# Reading a minibinder's interface with a Thauera sugar isomerase

The target was a sugar isomerase of the D-lyxose/D-mannose family, from the bacterium Thauera. Its binding site combined the extended N-terminal segment with a neighboring surface made largely of loops.

Target sequence: MMTASISPTATLLPSNETLLAFWEALLAGSLATHEFEDMVGRHWQKRRFLRRCPAAVEQVEEIMRARHDLESAGYGHDIGDMRFESLLLTRSIGGPSAIHVRAPAERHPDGPLRTRNREPHVHDSGRIALITADSATFFIEHPGRRGEAVLRVAVARGDMLFWPAGLAHTFDAGKGFSLVSAMARHVPPASTEFALPASALGLDLDACEAFDYGDIEAQISPLPPARH

Starting minibinder, 87 residues: STIEVPLDGATFTYNDEDNFVEAIAIVIDLERLERPPIQLDMTKDGDNWVVTFKPTEDDRGYNLVTIWGVDDDGDVNFLHAFRIKVV

Nothing was measured at the bench; all structures and outcomes came from computational prediction. Each mutant was built on, and compared with, the best design so far, called the baseline.

## The binder's last strand and N-terminal edge

The first mutant put glutamate in place of Asp75 and asparagine in place of Phe78. Asp75 had formed a salt bridge with target Arg47, while Phe78 had nestled against target Gly41, Trp44 and Pro164. With these edits, predicted binding appeared diminished, and no reliable bound arrangement emerged. Losing the aromatic ring was a plausible cause, but the longer acid could also have contributed.

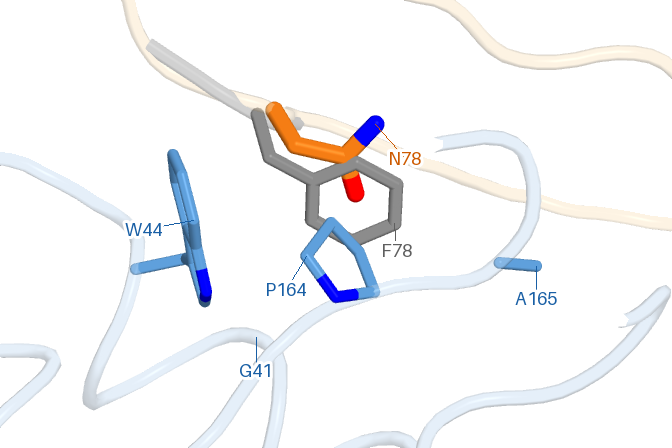
Asparagine (orange) in place of Phe78 (gray), overlaid on the earlier pose, with target Gly41, Trp44 and Pro164 in blue. Here and below, any dashes link polar atoms that lie close in one sampled model; the discussion ignores those that don't recur across predictions.

Next came aspartate in place of Thr11 and leucine in place of Asp29. Thr11 had made backbone hydrogen bonds with target Met2 and Ala4; Asp29 had no consistent partner. The resulting binder was predicted to grip far less firmly and could not be placed with confidence. Aspartate suits β-strands less well than threonine and may have disturbed the pairing, though neither edit was tried alone.

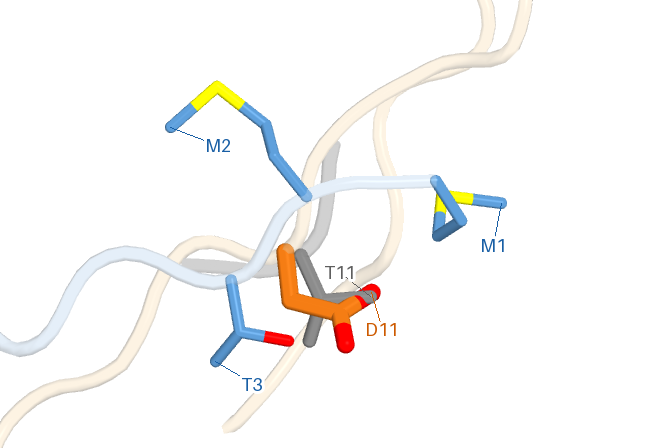
Aspartate in place of Thr11, overlaid on the earlier pose beside target Met1, Met2 and Thr3.

Phenylalanine in place of Glu4 changed a first-strand residue that had only grazed target Met2. Modelled engagement waned sharply, leaving the binder's position uncertain. So faint a contact did not explain the loss.

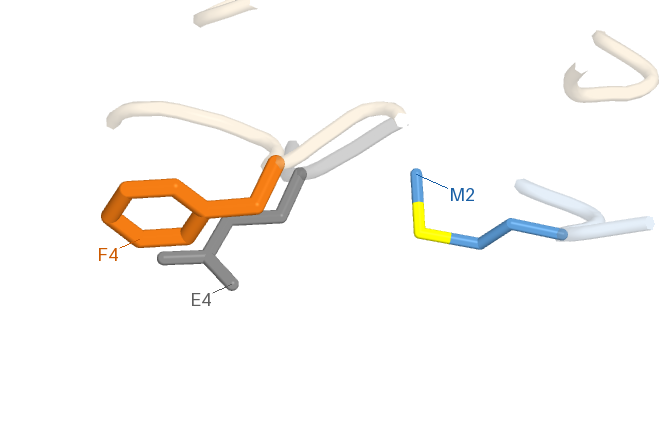
Phenylalanine in place of Glu4, near target Met2.

## Around target Ala165 and Arg47

Valine in place of Ala81 enlarged a last-strand residue that had brushed target Ala165. Set against the baseline, its predicted binding was judged far worse. There was no dependable complex to inspect, but a branched side chain may have needed more room than was available.

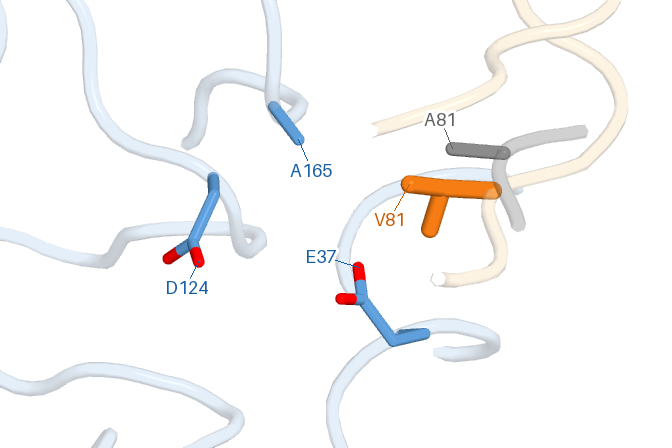
Valine in place of Ala81, with target Glu37, Asp124 and Ala165.

Aspartate in place of Leu64 altered a strand residue that had rested against target Asp124 and Ala165. The edit greatly weakened computed binding, and the binder found no convincing placement. It probably sacrificed nonpolar packing while bringing a negative charge close to another.

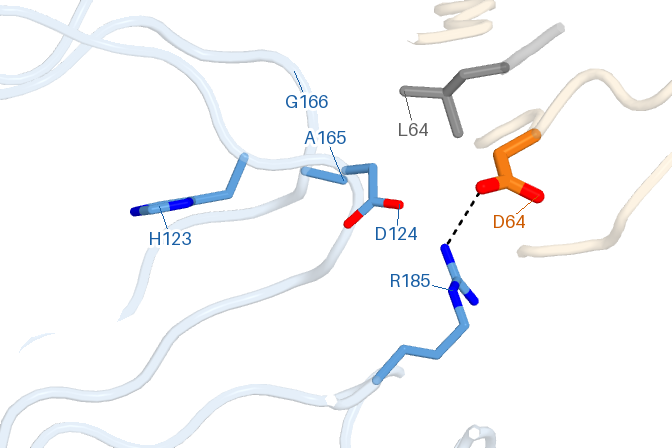
Aspartate in place of Leu64, with target Asp124, Ala165 and Arg185.

Histidine in place of Leu64 changed the same contact with target Asp124 and Ala165. It too was expected to weaken binding severely, with no trustworthy pose. Because histidine is usually neutral, repulsion alone could not account for both results. Leucine's shape and nonpolar surface seemed the likelier requirement.

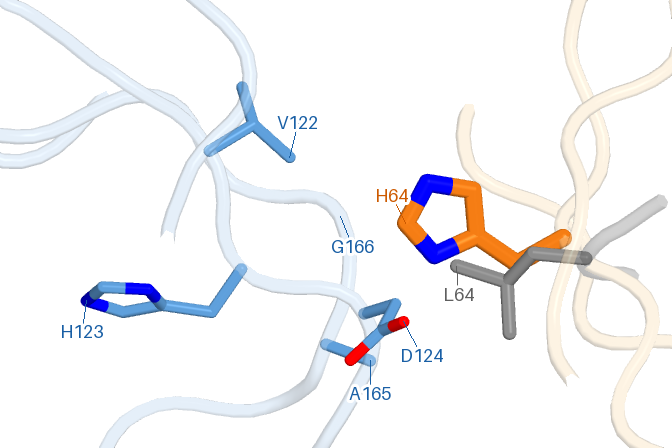
Histidine in place of Leu64, with target His123, Asp124 and Ala165.

Lysine in place of Asp75 reversed the charge that had paired with target Arg47. In its presence, modelled binding appeared diminished and the docking became uncertain, so the starting design remained the baseline. Lysine would likely repel arginine. The earlier glutamate had kept the negative charge, but its effect could not be separated from the Phe78 edit.

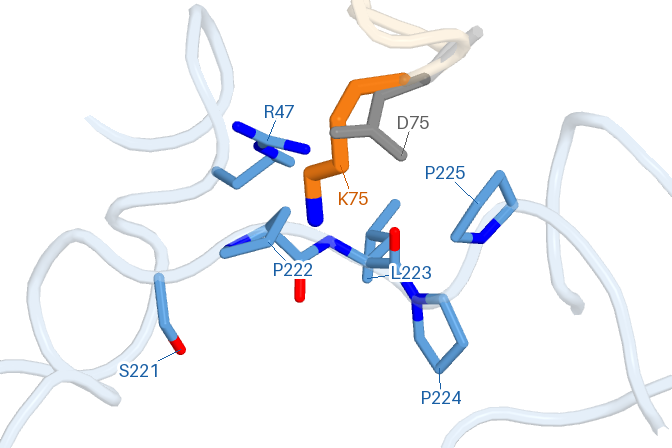
Lysine in place of Asp75, overlaid on the earlier pose with target Arg47 and Ser221 through Pro225.

## The rim and the target's C-terminal tail

Histidine in place of Asn15 arrived together with glycine in place of Arg35. Asn15, on the second strand, had leaned on target Pro8, and Arg35, in a loop, had skimmed target Ala200 and Leu201. The pair yielded a binder predicted to grip more firmly, and both edits entered the baseline.

His15 held no steady contact, while Gly35 lightly met target Ala200, Leu201 and Gly202. Elsewhere, binder Ile24 and Val70 gained packing against target Leu223, and binder Gly9, Phe12 and Thr13 lost some contacts with the target's N-terminal strand. Glycine may have let its loop settle more comfortably, but neither edit could be credited alone.

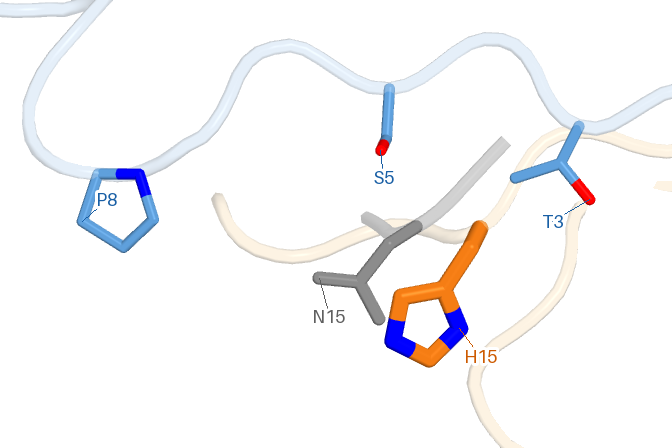
Histidine in place of Asn15, with target Thr3, Ser5 and Pro8.

The next mutant carried phenylalanine in place of Asn77 and leucine in place of Lys85, both on the last strand. Asn77 had touched target Gln45 and hydrogen-bonded to the backbone of target Lys46; Lys85 had no regular partner. Predicted engagement waned. Phe77 lay against target Arg47 instead, and Leu85 stayed unengaged. The binder also lost its packing on target Leu223 and the contact between its Trp68 and target Trp44. The missing hydrogen bond may have mattered, although the edits were not separated.

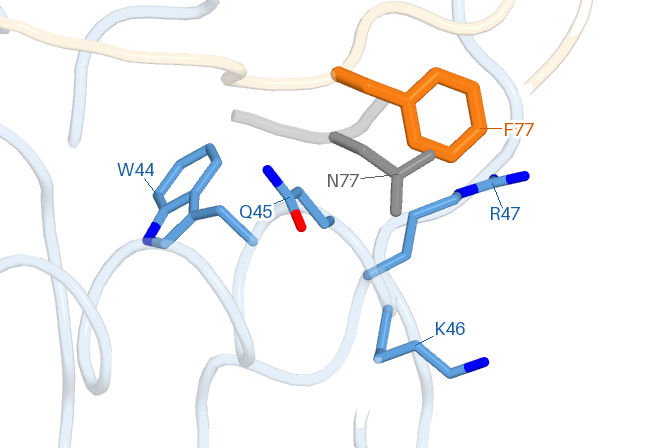
Phenylalanine in place of Asn77, with target Gln45, Lys46 and Arg47.

Tyrosine in place of Glu22 put a ring on the third strand, where glutamate had just reached target Leu223. Compared with the baseline, its computed binding was judged far worse, and no clear pose emerged. The slight original contact offered little explanation.

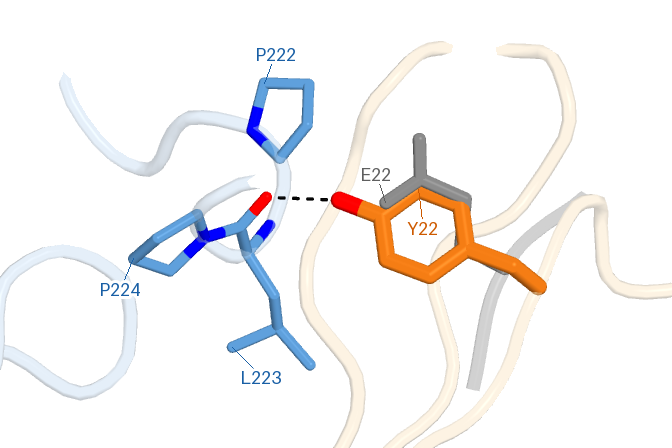
Tyrosine in place of Glu22, with target Pro222, Leu223 and Pro224.

Glutamate in place of Gln39 changed a fourth-strand residue that had hydrogen-bonded to the backbone of target Pro224 and touched target Ala226. The edit had essentially no effect on predicted binding and was not kept. Glu39 made no lasting contact, while binder Trp68 and Phe78 lost touch with target Trp44 and Gly41, respectively. Glutamate lacks glutamine's hydrogen-bond donor, so that bond to the tail appeared dispensable.

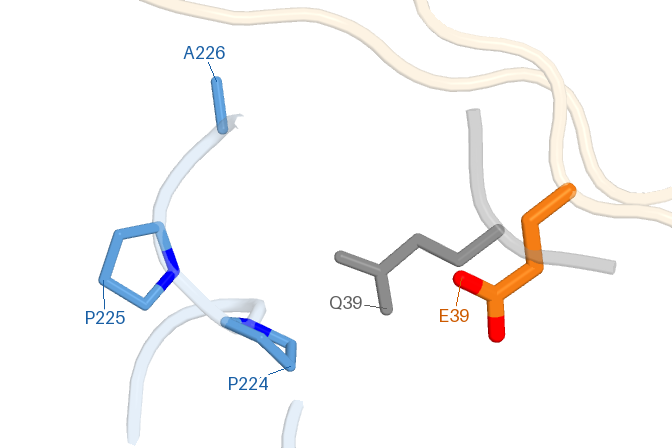
Glutamate in place of Gln39, with target Pro224, Pro225 and Ala226.

## The binder's sheet face and flanking loops

Methionine in place of Trp68 changed a strand residue that had lain among target Trp44, Pro143, Pro164 and Leu167. This was expected to weaken binding greatly, and the complex became unreliable. A thin, flexible chain probably could not span the nonpolar patch that tryptophan's broad rings had covered.

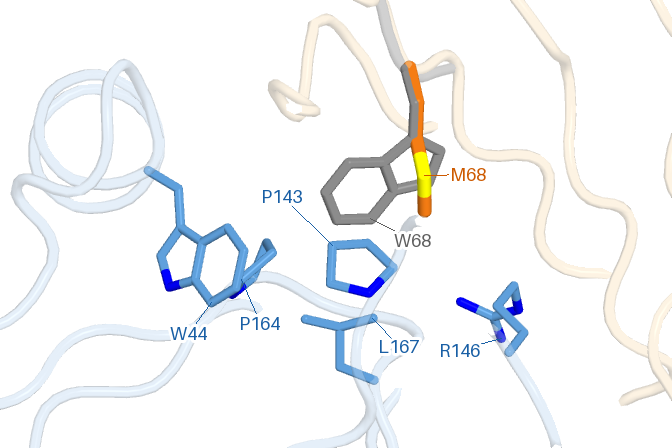
Methionine in place of Trp68, overlaid on the earlier pose with target Trp44, Pro143, Pro164 and Leu167.

Isoleucine in place of Leu33 was paired with arginine in place of Leu64. Leu33, in a loop, had met target Leu196, and Leu64 had met target Asp124 and Ala165. With both edits present, predicted binding appeared greatly diminished, with no settled pose. Arginine's possible attraction to target Asp124 was apparently not enough. That fitted a preference for leucine at binder position 64, though isoleucine may have shared the blame.

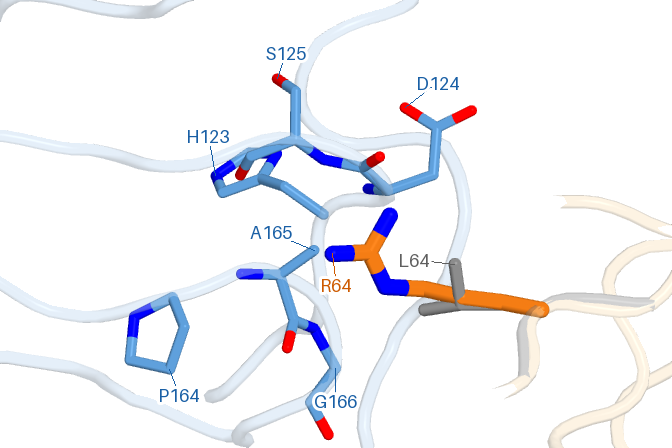
Arginine in place of Leu64, overlaid on the earlier pose with target Asp124, Pro164 and Ala165.

Tyrosine in place of Phe20 added a hydroxyl to a loop residue with no stable target contact. It yielded a binder modelled to grip more firmly, which became the baseline. Tyr20 also stayed clear of the target, but binder Asp41 gained packing against target Ala226, and binder Asp75 formed a salt bridge with target Lys46. Any benefit was presumably indirect.

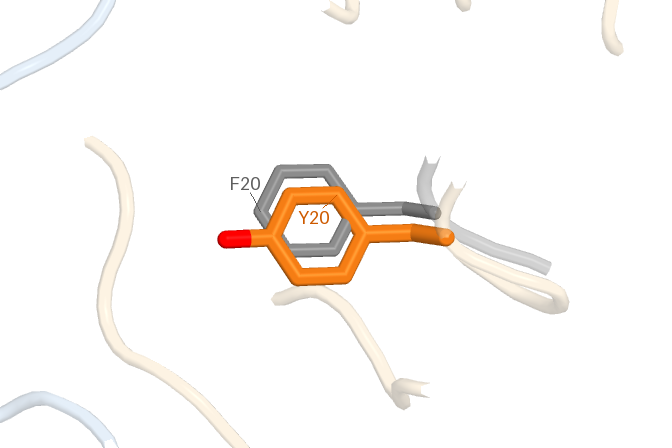
Tyrosine in place of Phe20, with no target residue near enough to draw.

Phenylalanine in place of Ile24 enlarged a third-strand residue that had rested on target Leu223. Predicted engagement intensified, and the edit was carried forward. Phe24 now lay against target Pro143. Binder Gly9, Phe12 and Thr13 regained their contacts with the target's N-terminal strand, while binder Gln39 and Asp41 gave up contacts with the tail. Aromatic rings pack well against proline, which may have favored this seating.

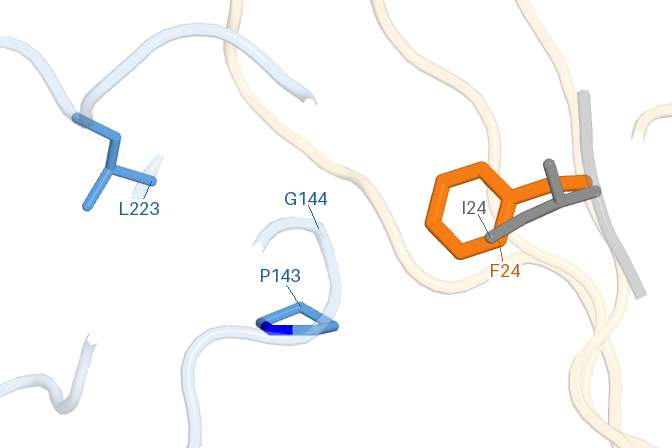
Phenylalanine in place of Ile24, with target Pro143, Gly144 and Leu223.

Proline in place of Leu33 came with serine in place of Thr66. Leu33 had packed against target Leu196, and Thr66, on a strand, had lightly touched target Ala165. Against the baseline, predicted binding was judged far worse, and no credible placement was found. Proline may have distorted the loop, or serine may have loosened the strand.

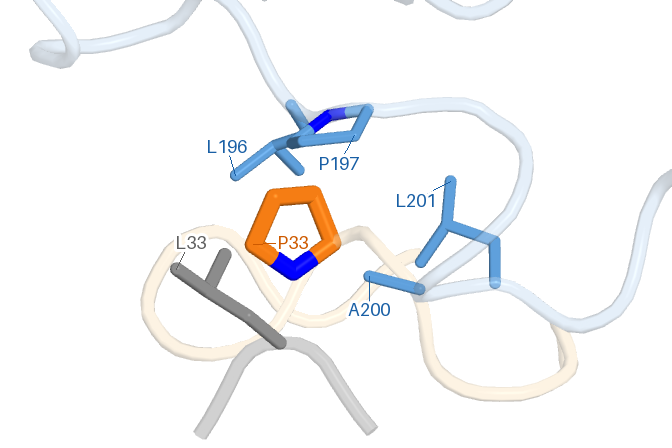
Proline in place of Leu33, overlaid on the earlier pose with target Leu196, Pro197, Ala200 and Leu201.

## What this target wants from a binder

The best design combined histidine in place of Asn15, tyrosine in place of Phe20, phenylalanine in place of Ile24 and glycine in place of Arg35. Its predicted binding ranked far above that of the starting design, and its interface was modelled with confidence.

Final sequence: STIEVPLDGATFTYHDEDNYVEAFAIVIDLERLEGPPIQLDMTKDGDNWVVTFKPTEDDRGYNLVTIWGVDDDGDVNFLHAFRIKVV

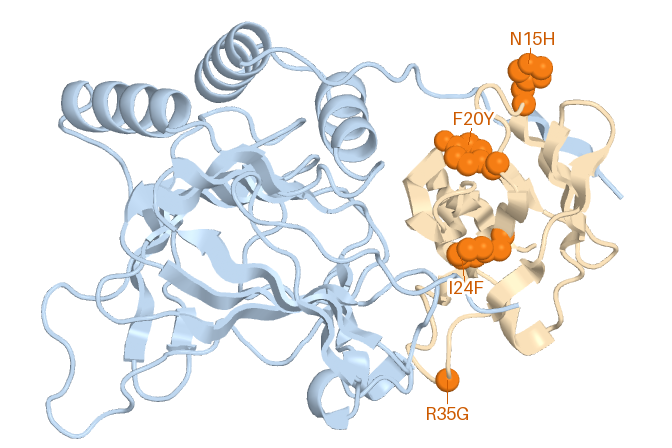
The whole final complex, with the target pale blue, the binder pale orange and side chains that differ from the start as orange spheres.

The predictions favored a binder that paired its backbone with the target's N-terminal strand through the strand-friendly Thr11 and Thr13, and covered the neighboring loops with nonpolar side chains. That meant leucine at binder position 64 beside target Ala165, tryptophan at 68 against target Pro143 and Pro164, and phenylalanine at 24 against target Pro143. Binder Phe78 and Leu33 extended the packing, though both were changed only alongside other edits.

Among polar contacts, the predictions favored aspartate at binder position 75, facing target Arg47, and, less certainly, asparagine at 77 for the backbone of target Lys46. They disfavored polar or charged residues at binder position 64, a slimmer side chain at 68 and a positive charge at 75. Light contact did not mean freedom to change: larger side chains at binder positions 4, 22 and 81 each brought a steep predicted loss.